User: A histidine on a strand of Deferribacter adenosylcobinamide kinase sits among the loops of a modelled nanobody.

Target: MVTLITGGIKSGKTDFASKLALKYTNRAYLATAEPIDEEMVKRINKHKAERGNLFHTLEEPIDIHKALKNSSVFEVILIDCMTTWLANLFHYKKDIEEYTTYLLQTISSLNFDIIIITNEVGFGVIPLDSMTRKYVDTLGILNQKIAALADKCFLLVAGIPIKIK

Starting nanobody: QVQLQESGGGLVQAGGSLRLSCAASGSISSIDYGGWYRQAPGKEREFVAAIKWDGSTNYADSVKGRFTISRDNAKNTVYLQMNSLKPEDTAVYYCAVSPRPFGFDFYWGQGTQVTVSS

Modelled complex:
């Protein structure tokens, strides 16, 4: 089963995703954040400590399809998040189409449940910078492709989940 | 590459105890994840117990209070102490291990039979 959770920044997506994952006994958390400076390292370590009793943590900023492959040891994997993952692909100049294809193929072939956190990108102003527009367009298209594969989709607004699929 | 050697299975009377061991060797400095799974005839493989990266543990409801998972990082070995065994615990038991530093590579043992007679 594939569940997509979207919404704005600080919308309660992570808390809701975690609550869904708590229905399973053996749980993993796939973190896509990269330790690029001391502030990010502190945030990553704080989040890892907060969930250590509840989830086994997998850390993979780029090759998330590989981290998902052969992970049937877990009943559920919570992926946090597509927003950061795509930003990593842009930063390291990865082939976006190739990597998103790998992810979608991997998601379609899994024999365990996944919960995917992403950001909603359709309600804001259009950015002036061309690279930022390309990123936002790409994330929007990725979210659509994931939603098409998903069995359930939720939009989080101010901590309140709205089932949209 | 990581190789797993399971041991400690066998036949035991209900109410008895067994201790399973899973020794990891090869490209491994320590155990990041250690888990035990079981598969009874005609059933799907099910989760039994895990010890996570920070040493915390979790258990299936059916084994809580009876089974204890542990690890010895000096020997790269995961243990499952099984007490108060029931006929329903009869299964092939598999260990799964993920090593440091390659924490998302998961390796499986070949399985060891546990049979609990009534």

What surrounds that histidine?

Model: Target H56 meets binder D32, Y33, K52 and W53, numbered sequentially rather than by an antibody scheme. All structures and outcomes here are computed, not measured.

User: Would binder replacements K52->Y and N58->V, both in CDR2, change binding?

Model: Yes, predicted binding is far weaker, so the start stays. K52 and N58 hydrogen-bond to the backbone of target N53 and T25, respectively. The variant has no reliable pose, leaving the cause unclear.

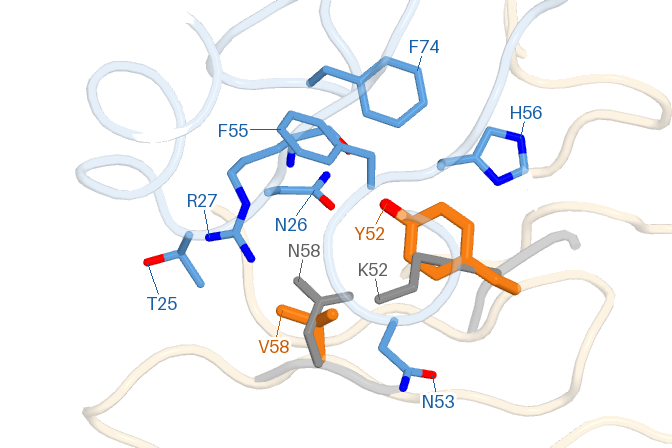
K52->Y and N58->V overlaid on the earlier pose near target T25, N53 and H56, with old side chains gray, new ones orange and target residues blue. Throughout, dashed lines are the polar contacts of just the one model drawn; the discussion ignores those that don't recur across predictions.

User: Are S56->G and N58->V, with F104->Y in CDR3, bad news?

Model: No, predicted binding rises greatly, making this the running best. Binder Y104 keeps the ring contact with target K66 and A67, adds a hydrogen bond to E60, and bonds through its backbone to N70. Binder G56 and V58 give up hydrogen bonds to the target backbone, though V58 rests against target T25. A hydroxyl plausibly suits the acidic E60, but the replacements share the credit.

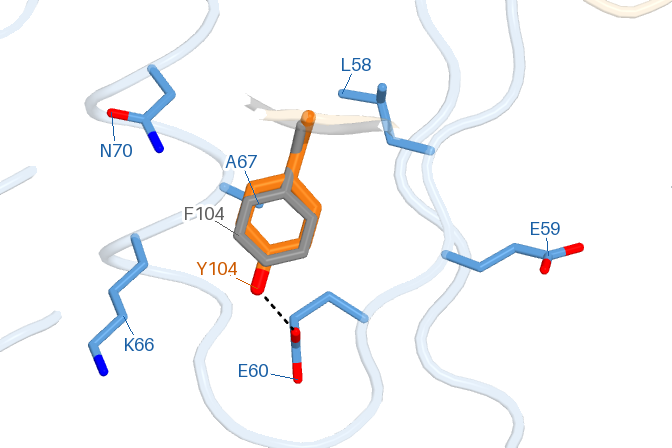
F104->Y beside target E60, K66, A67 and N70.

User: Are D32->Y in CDR1 and K52->Y an upgrade?

Model: Yes, a predicted upgrade, and both carry forward. Binder Y32 only grazes target H56, where D32 makes a hydrogen bond. Binder Y52 trades lysine's bond to target N53 for bonds to N26 and the R27 backbone, and lies against L54, F55 and H56. The first trial contains this same tyrosine, so its value seems to depend on the accompanying residues.

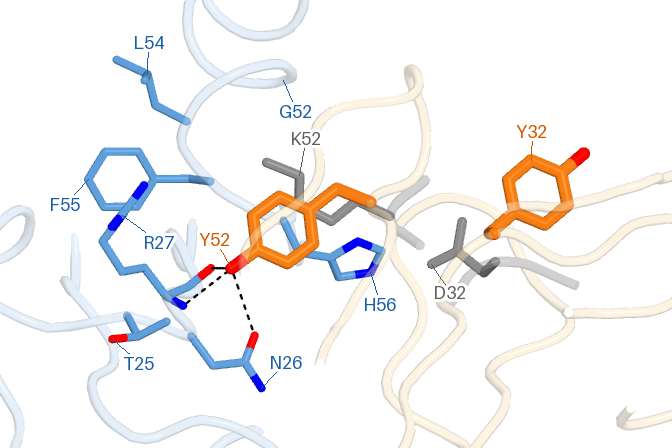
K52->Y and D32->Y near target N26, R27, F55 and H56.

User: Would Y33->I in CDR1 and F102->Y in CDR3 mature affinity?

Model: No, predicted affinity erodes sharply, and no dependable pose emerges. Binder Y33 hydrogen-bonds to target N26 and touches H56, V73 and F74; isoleucine lacks both its ring and its hydroxyl. Binder F102, lying along target T57 to E59, changes too, so either could be responsible.

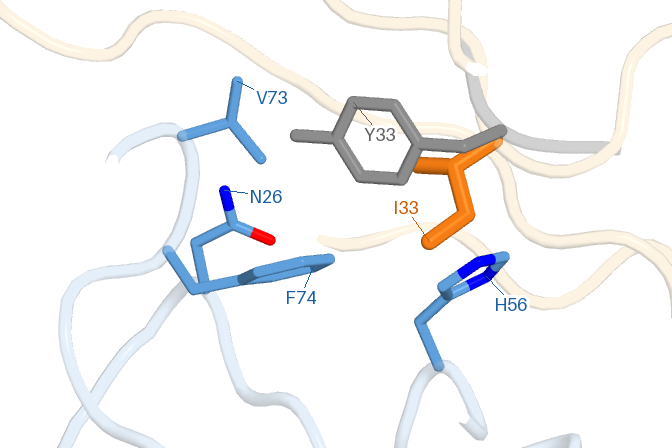
Y33->I overlaid on the earlier pose near target N26, H56, V73 and F74.

User: Would Y52->N with F106->Y in CDR3 bind any differently?

Model: Yes, far more weakly in the prediction, with no settled pose. Asparagine may be too short to bridge target N26 and H56 as binder Y52 does. Binder F106 sits against target N70, S71, V73 and F74, a partly greasy patch that may not welcome a hydroxyl.

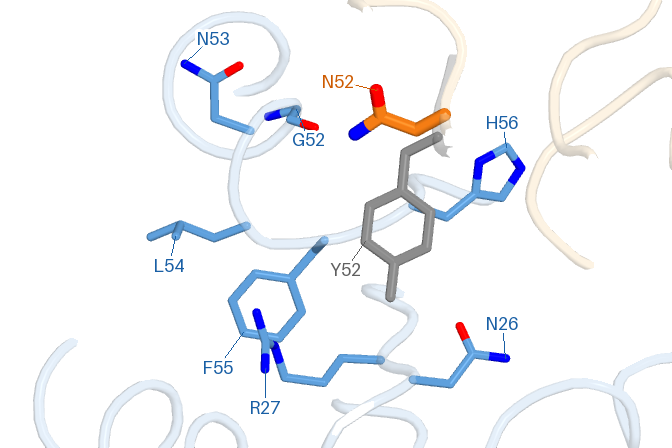
Y52->N overlaid on the earlier pose near target N26, R27 and H56.

User: Do Y33->R, G56->D and F102->Y spell trouble?

Model: Yes, predicted binding suffers badly. The placement is uncertain, but arginine would bring charge to target V73 and F74, and aspartate would add bulk where binder G56 brushes target N53. The tyrosine at binder position 102 remains untested alone.

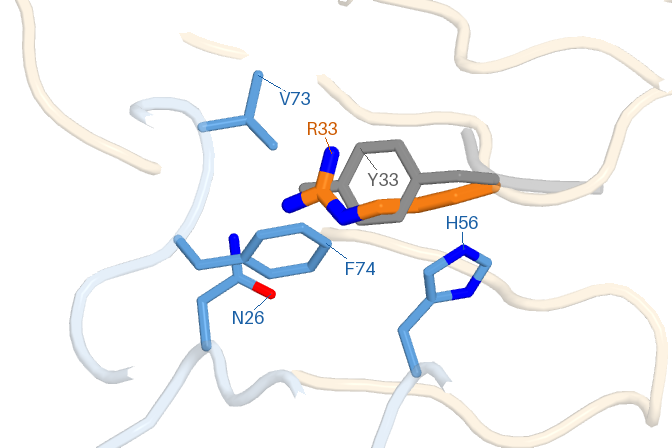
Y33->R overlaid on the earlier pose near target N26, V73 and F74.

User: Do A50->L in CDR2, Y104->D and F106->L improve on the running best?

Model: No, they are a steep predicted downgrade without a credible pose. The binder loses rings facing target A67 and F74, and its aspartate might repel target E60. Leucine could also crowd target N26, which binder A50 just reaches.

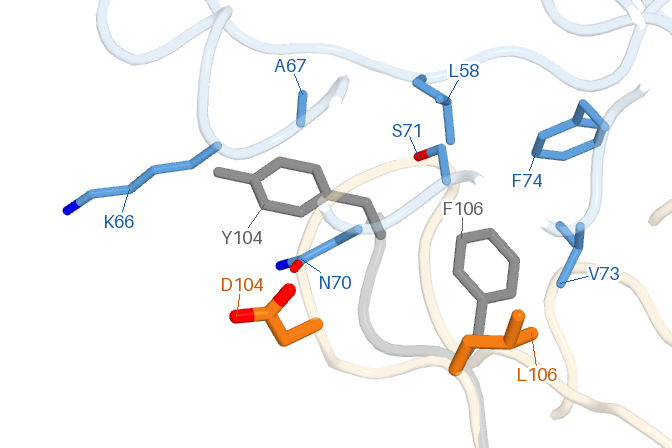
Y104->D and F106->L overlaid on the earlier pose near target K66, A67, V73 and F74.

User: Are F102->A, Y104->V and F106->Y affinity-maturing?

Model: No, computed affinity drops heavily, and the pose is unresolved. Alanine and valine probably cannot cover the surface that binder F102 and Y104 occupy around target E59, E60 and K66. Their effect cannot be separated from the added hydroxyl near target F74.

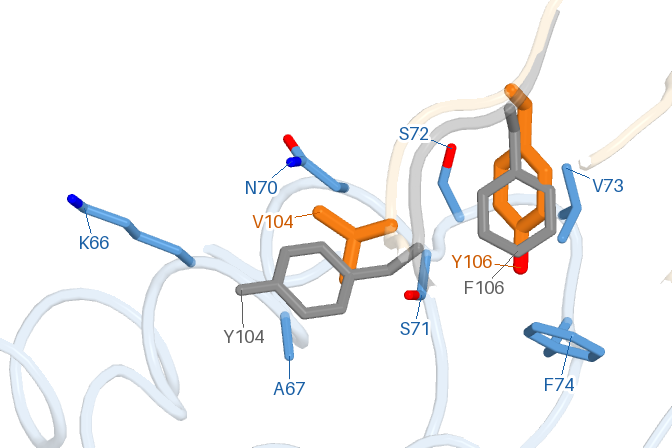
Y104->V and F106->Y overlaid on the earlier pose near target K66, N70 and F74.

User: Would W53->F in CDR2 and nearby Y59->F alter binding?

Model: Yes, predicted binding is stronger, giving a new running best. Binder F53 keeps target H56 and T57 but exchanges K48 and G52 for I44 and H47. Binder P101 now reaches target M40, and F102 reaches R43 and I44. The smaller ring may let both loops settle against this helix. Binder position 59 only skims target T25 with either ring.

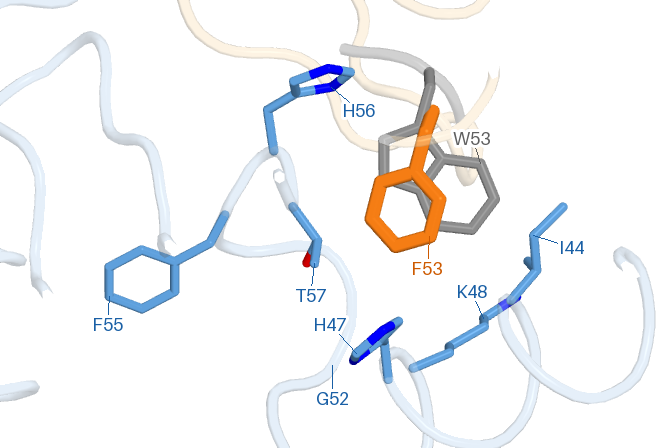
W53->F near target I44, H47, H56 and T57.

User: Are Y33->E and A96->Y, at the base of CDR3, bad news?

Model: Yes, predicted binding falls a long way, and no pose is trustworthy. Glutamate would replace the binder's ring with a charge beside target V73 and F74. Binder A96 is already just within reach of V73, so tyrosine may not fit.

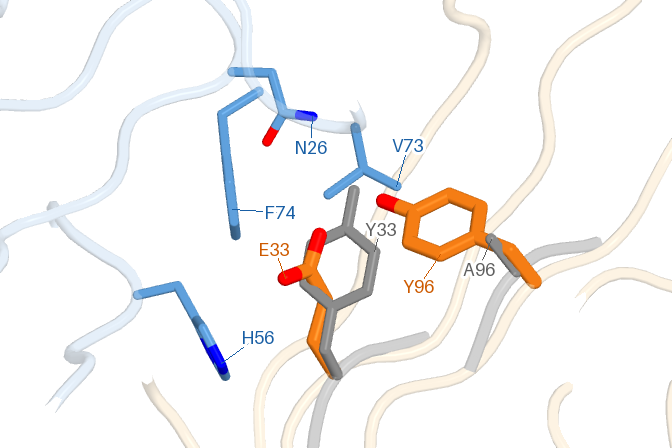
Y33->E and A96->Y overlaid on the earlier pose near target N26, V73 and F74.

User: Are D54->Q in CDR2 and F102->V a step up?

Model: No, a predicted step down. Binder V102 keeps the backbone pairing with target E59 but loses R43, I44, H47 and L58. Binder F53 also leaves I44, H47 and H56, suggesting that the rings support each other. Binder position 54 shifts from target N53 to G52.

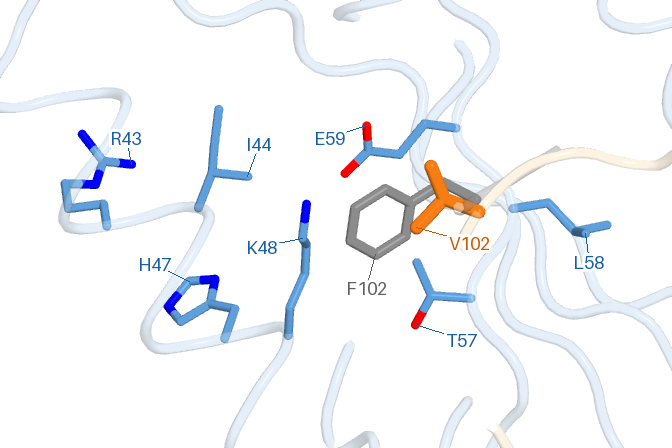
F102->V near target R43, I44, H47 and E59.

User: Would F53->W and F106->E mature affinity?

Model: No, modelled affinity erodes severely. Binder E106 gains hydrogen bonds to target S72 but abandons S71, V73 and F74. Binder W53 retains only its backbone bond to target H56, and CDR3 loses target M40, R43 and I44. The new polar contacts apparently cannot repay the lost packing.

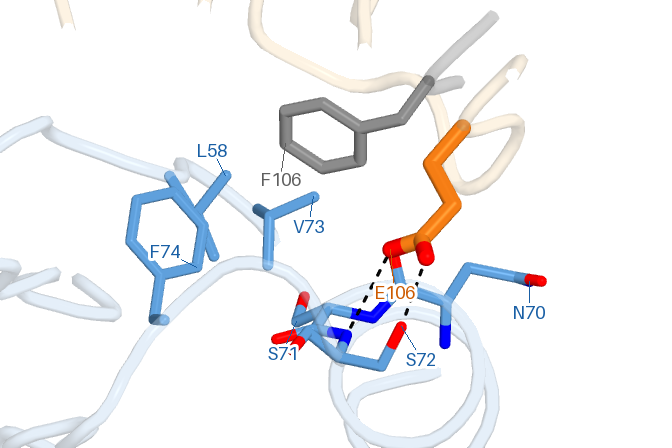
F106->E near target N70, S72, V73 and F74.

User: Would Y104->I and F106->Y make a difference?

Model: Yes, predicted binding is much weaker. The binder shifts, and neither new side chain holds a lasting contact, giving up the target surface from E60 to F74. Even binder Y52 and F53 lose some packing, so this end of CDR3 may steady the whole interface.

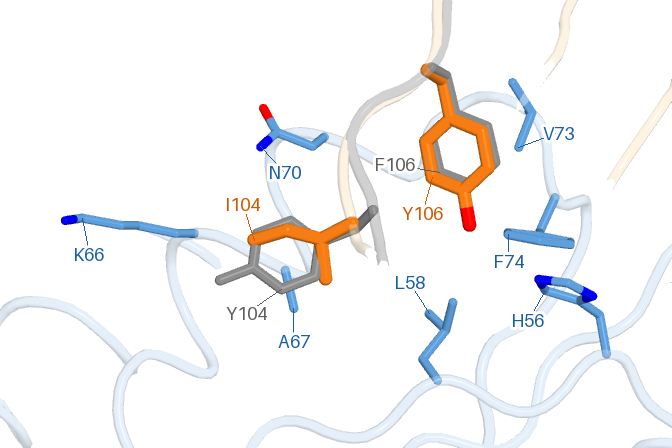
Y104->I and F106->Y near target K66, A67, N70 and F74.

User: Do Y52->S and V58->N hurt?

Model: Yes, predicted binding suffers greatly, with no convincing pose. Serine is probably too small to span target N26 and H56 as binder Y52 does. Asparagine restores the binder's starting residue beside target T25, and its share is unknown.

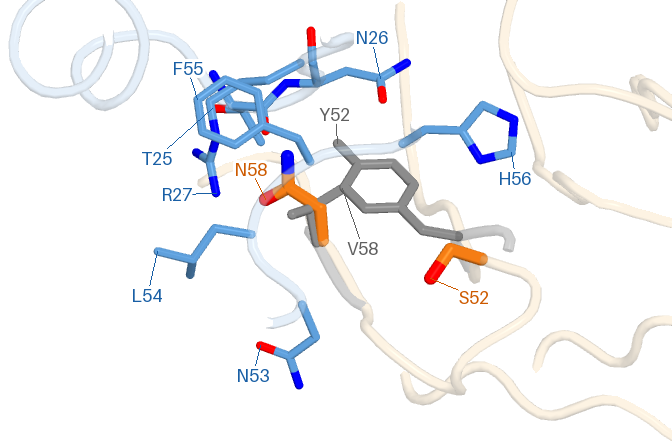
Y52->S and V58->N overlaid on the earlier pose near target T25, N26 and H56.

User: Are F53->W, S98->G in CDR3 and Y104->F an upgrade?

Model: No, a predicted downgrade. Binder F104 keeps the packing but cannot hydrogen-bond to target E60, while binder W53 holds only target I44. Binder position 98 makes no stable contact either way, though glycine could loosen the loop.

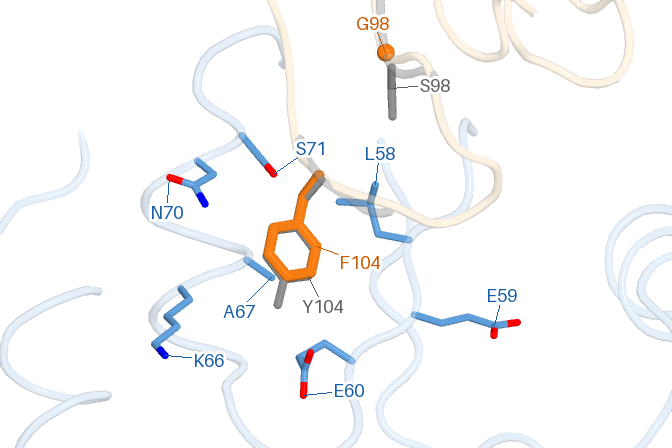
Y104->F and S98->G near target E60, K66, A67 and N70.

User: Would Y33->E and Y104->G count as affinity maturation?

Model: No, predicted affinity plunges, and the binder finds no clear pose. The replacements remove the tyrosines bonding to target N26 and E60, probably weakening separate anchors at once.

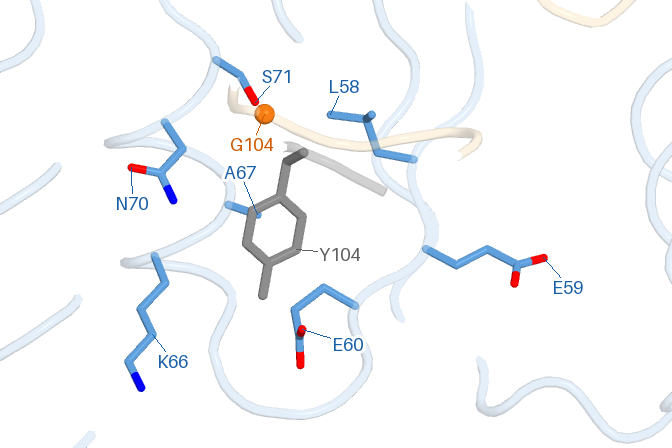
Y104->G overlaid on the earlier pose near target E60, K66 and A67.

User: Which design is best overall?

Model: It carries D32->Y, K52->Y, W53->F, S56->G, N58->V, Y59->F and F104->Y. Its modelled interface is confident, and its predicted binding is far better than the start's.

Final nanobody: QVQLQESGGGLVQAGGSLRLSCAASGSISSIYYGGWYRQAPGKEREFVAAIYFDGGTVFADSVKGRFTISRDNAKNTVYLQMNSLKPEDTAVYYCAVSPRPFGYDFYWGQGTQVTVSS

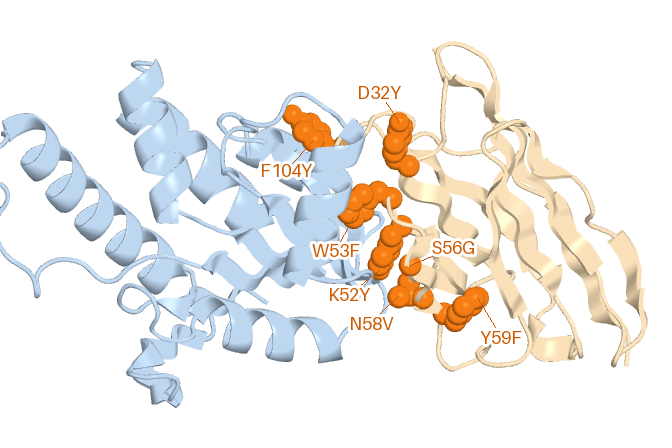
The final complex, with the target pale blue, the binder pale orange and side chains differing from the start as orange spheres.

User: What does this target want from a binder?

Model: The predictions favor a broad aromatic surface, though no trial isolates a single replacement. Tyrosines suit binder positions 33 and 52, bonding to target N26 while packing against H56, and position 104, bonding to target E60. Phenylalanines suit binder positions 53 and 102, against target I44 and H47, and position 106, against target V73 and F74. Binder framework residues Y37, F47 and W108, never varied, complete the contact around target N26 and V73.

The predictions disfavor small side chains at binder positions 52, 102 and 104, charge at 33, 104 and 106, and a return to tryptophan at 53. Every variant adding a hydroxyl at binder position 102 or 106 also fares poorly, so the predictions favor keeping those rings nonpolar.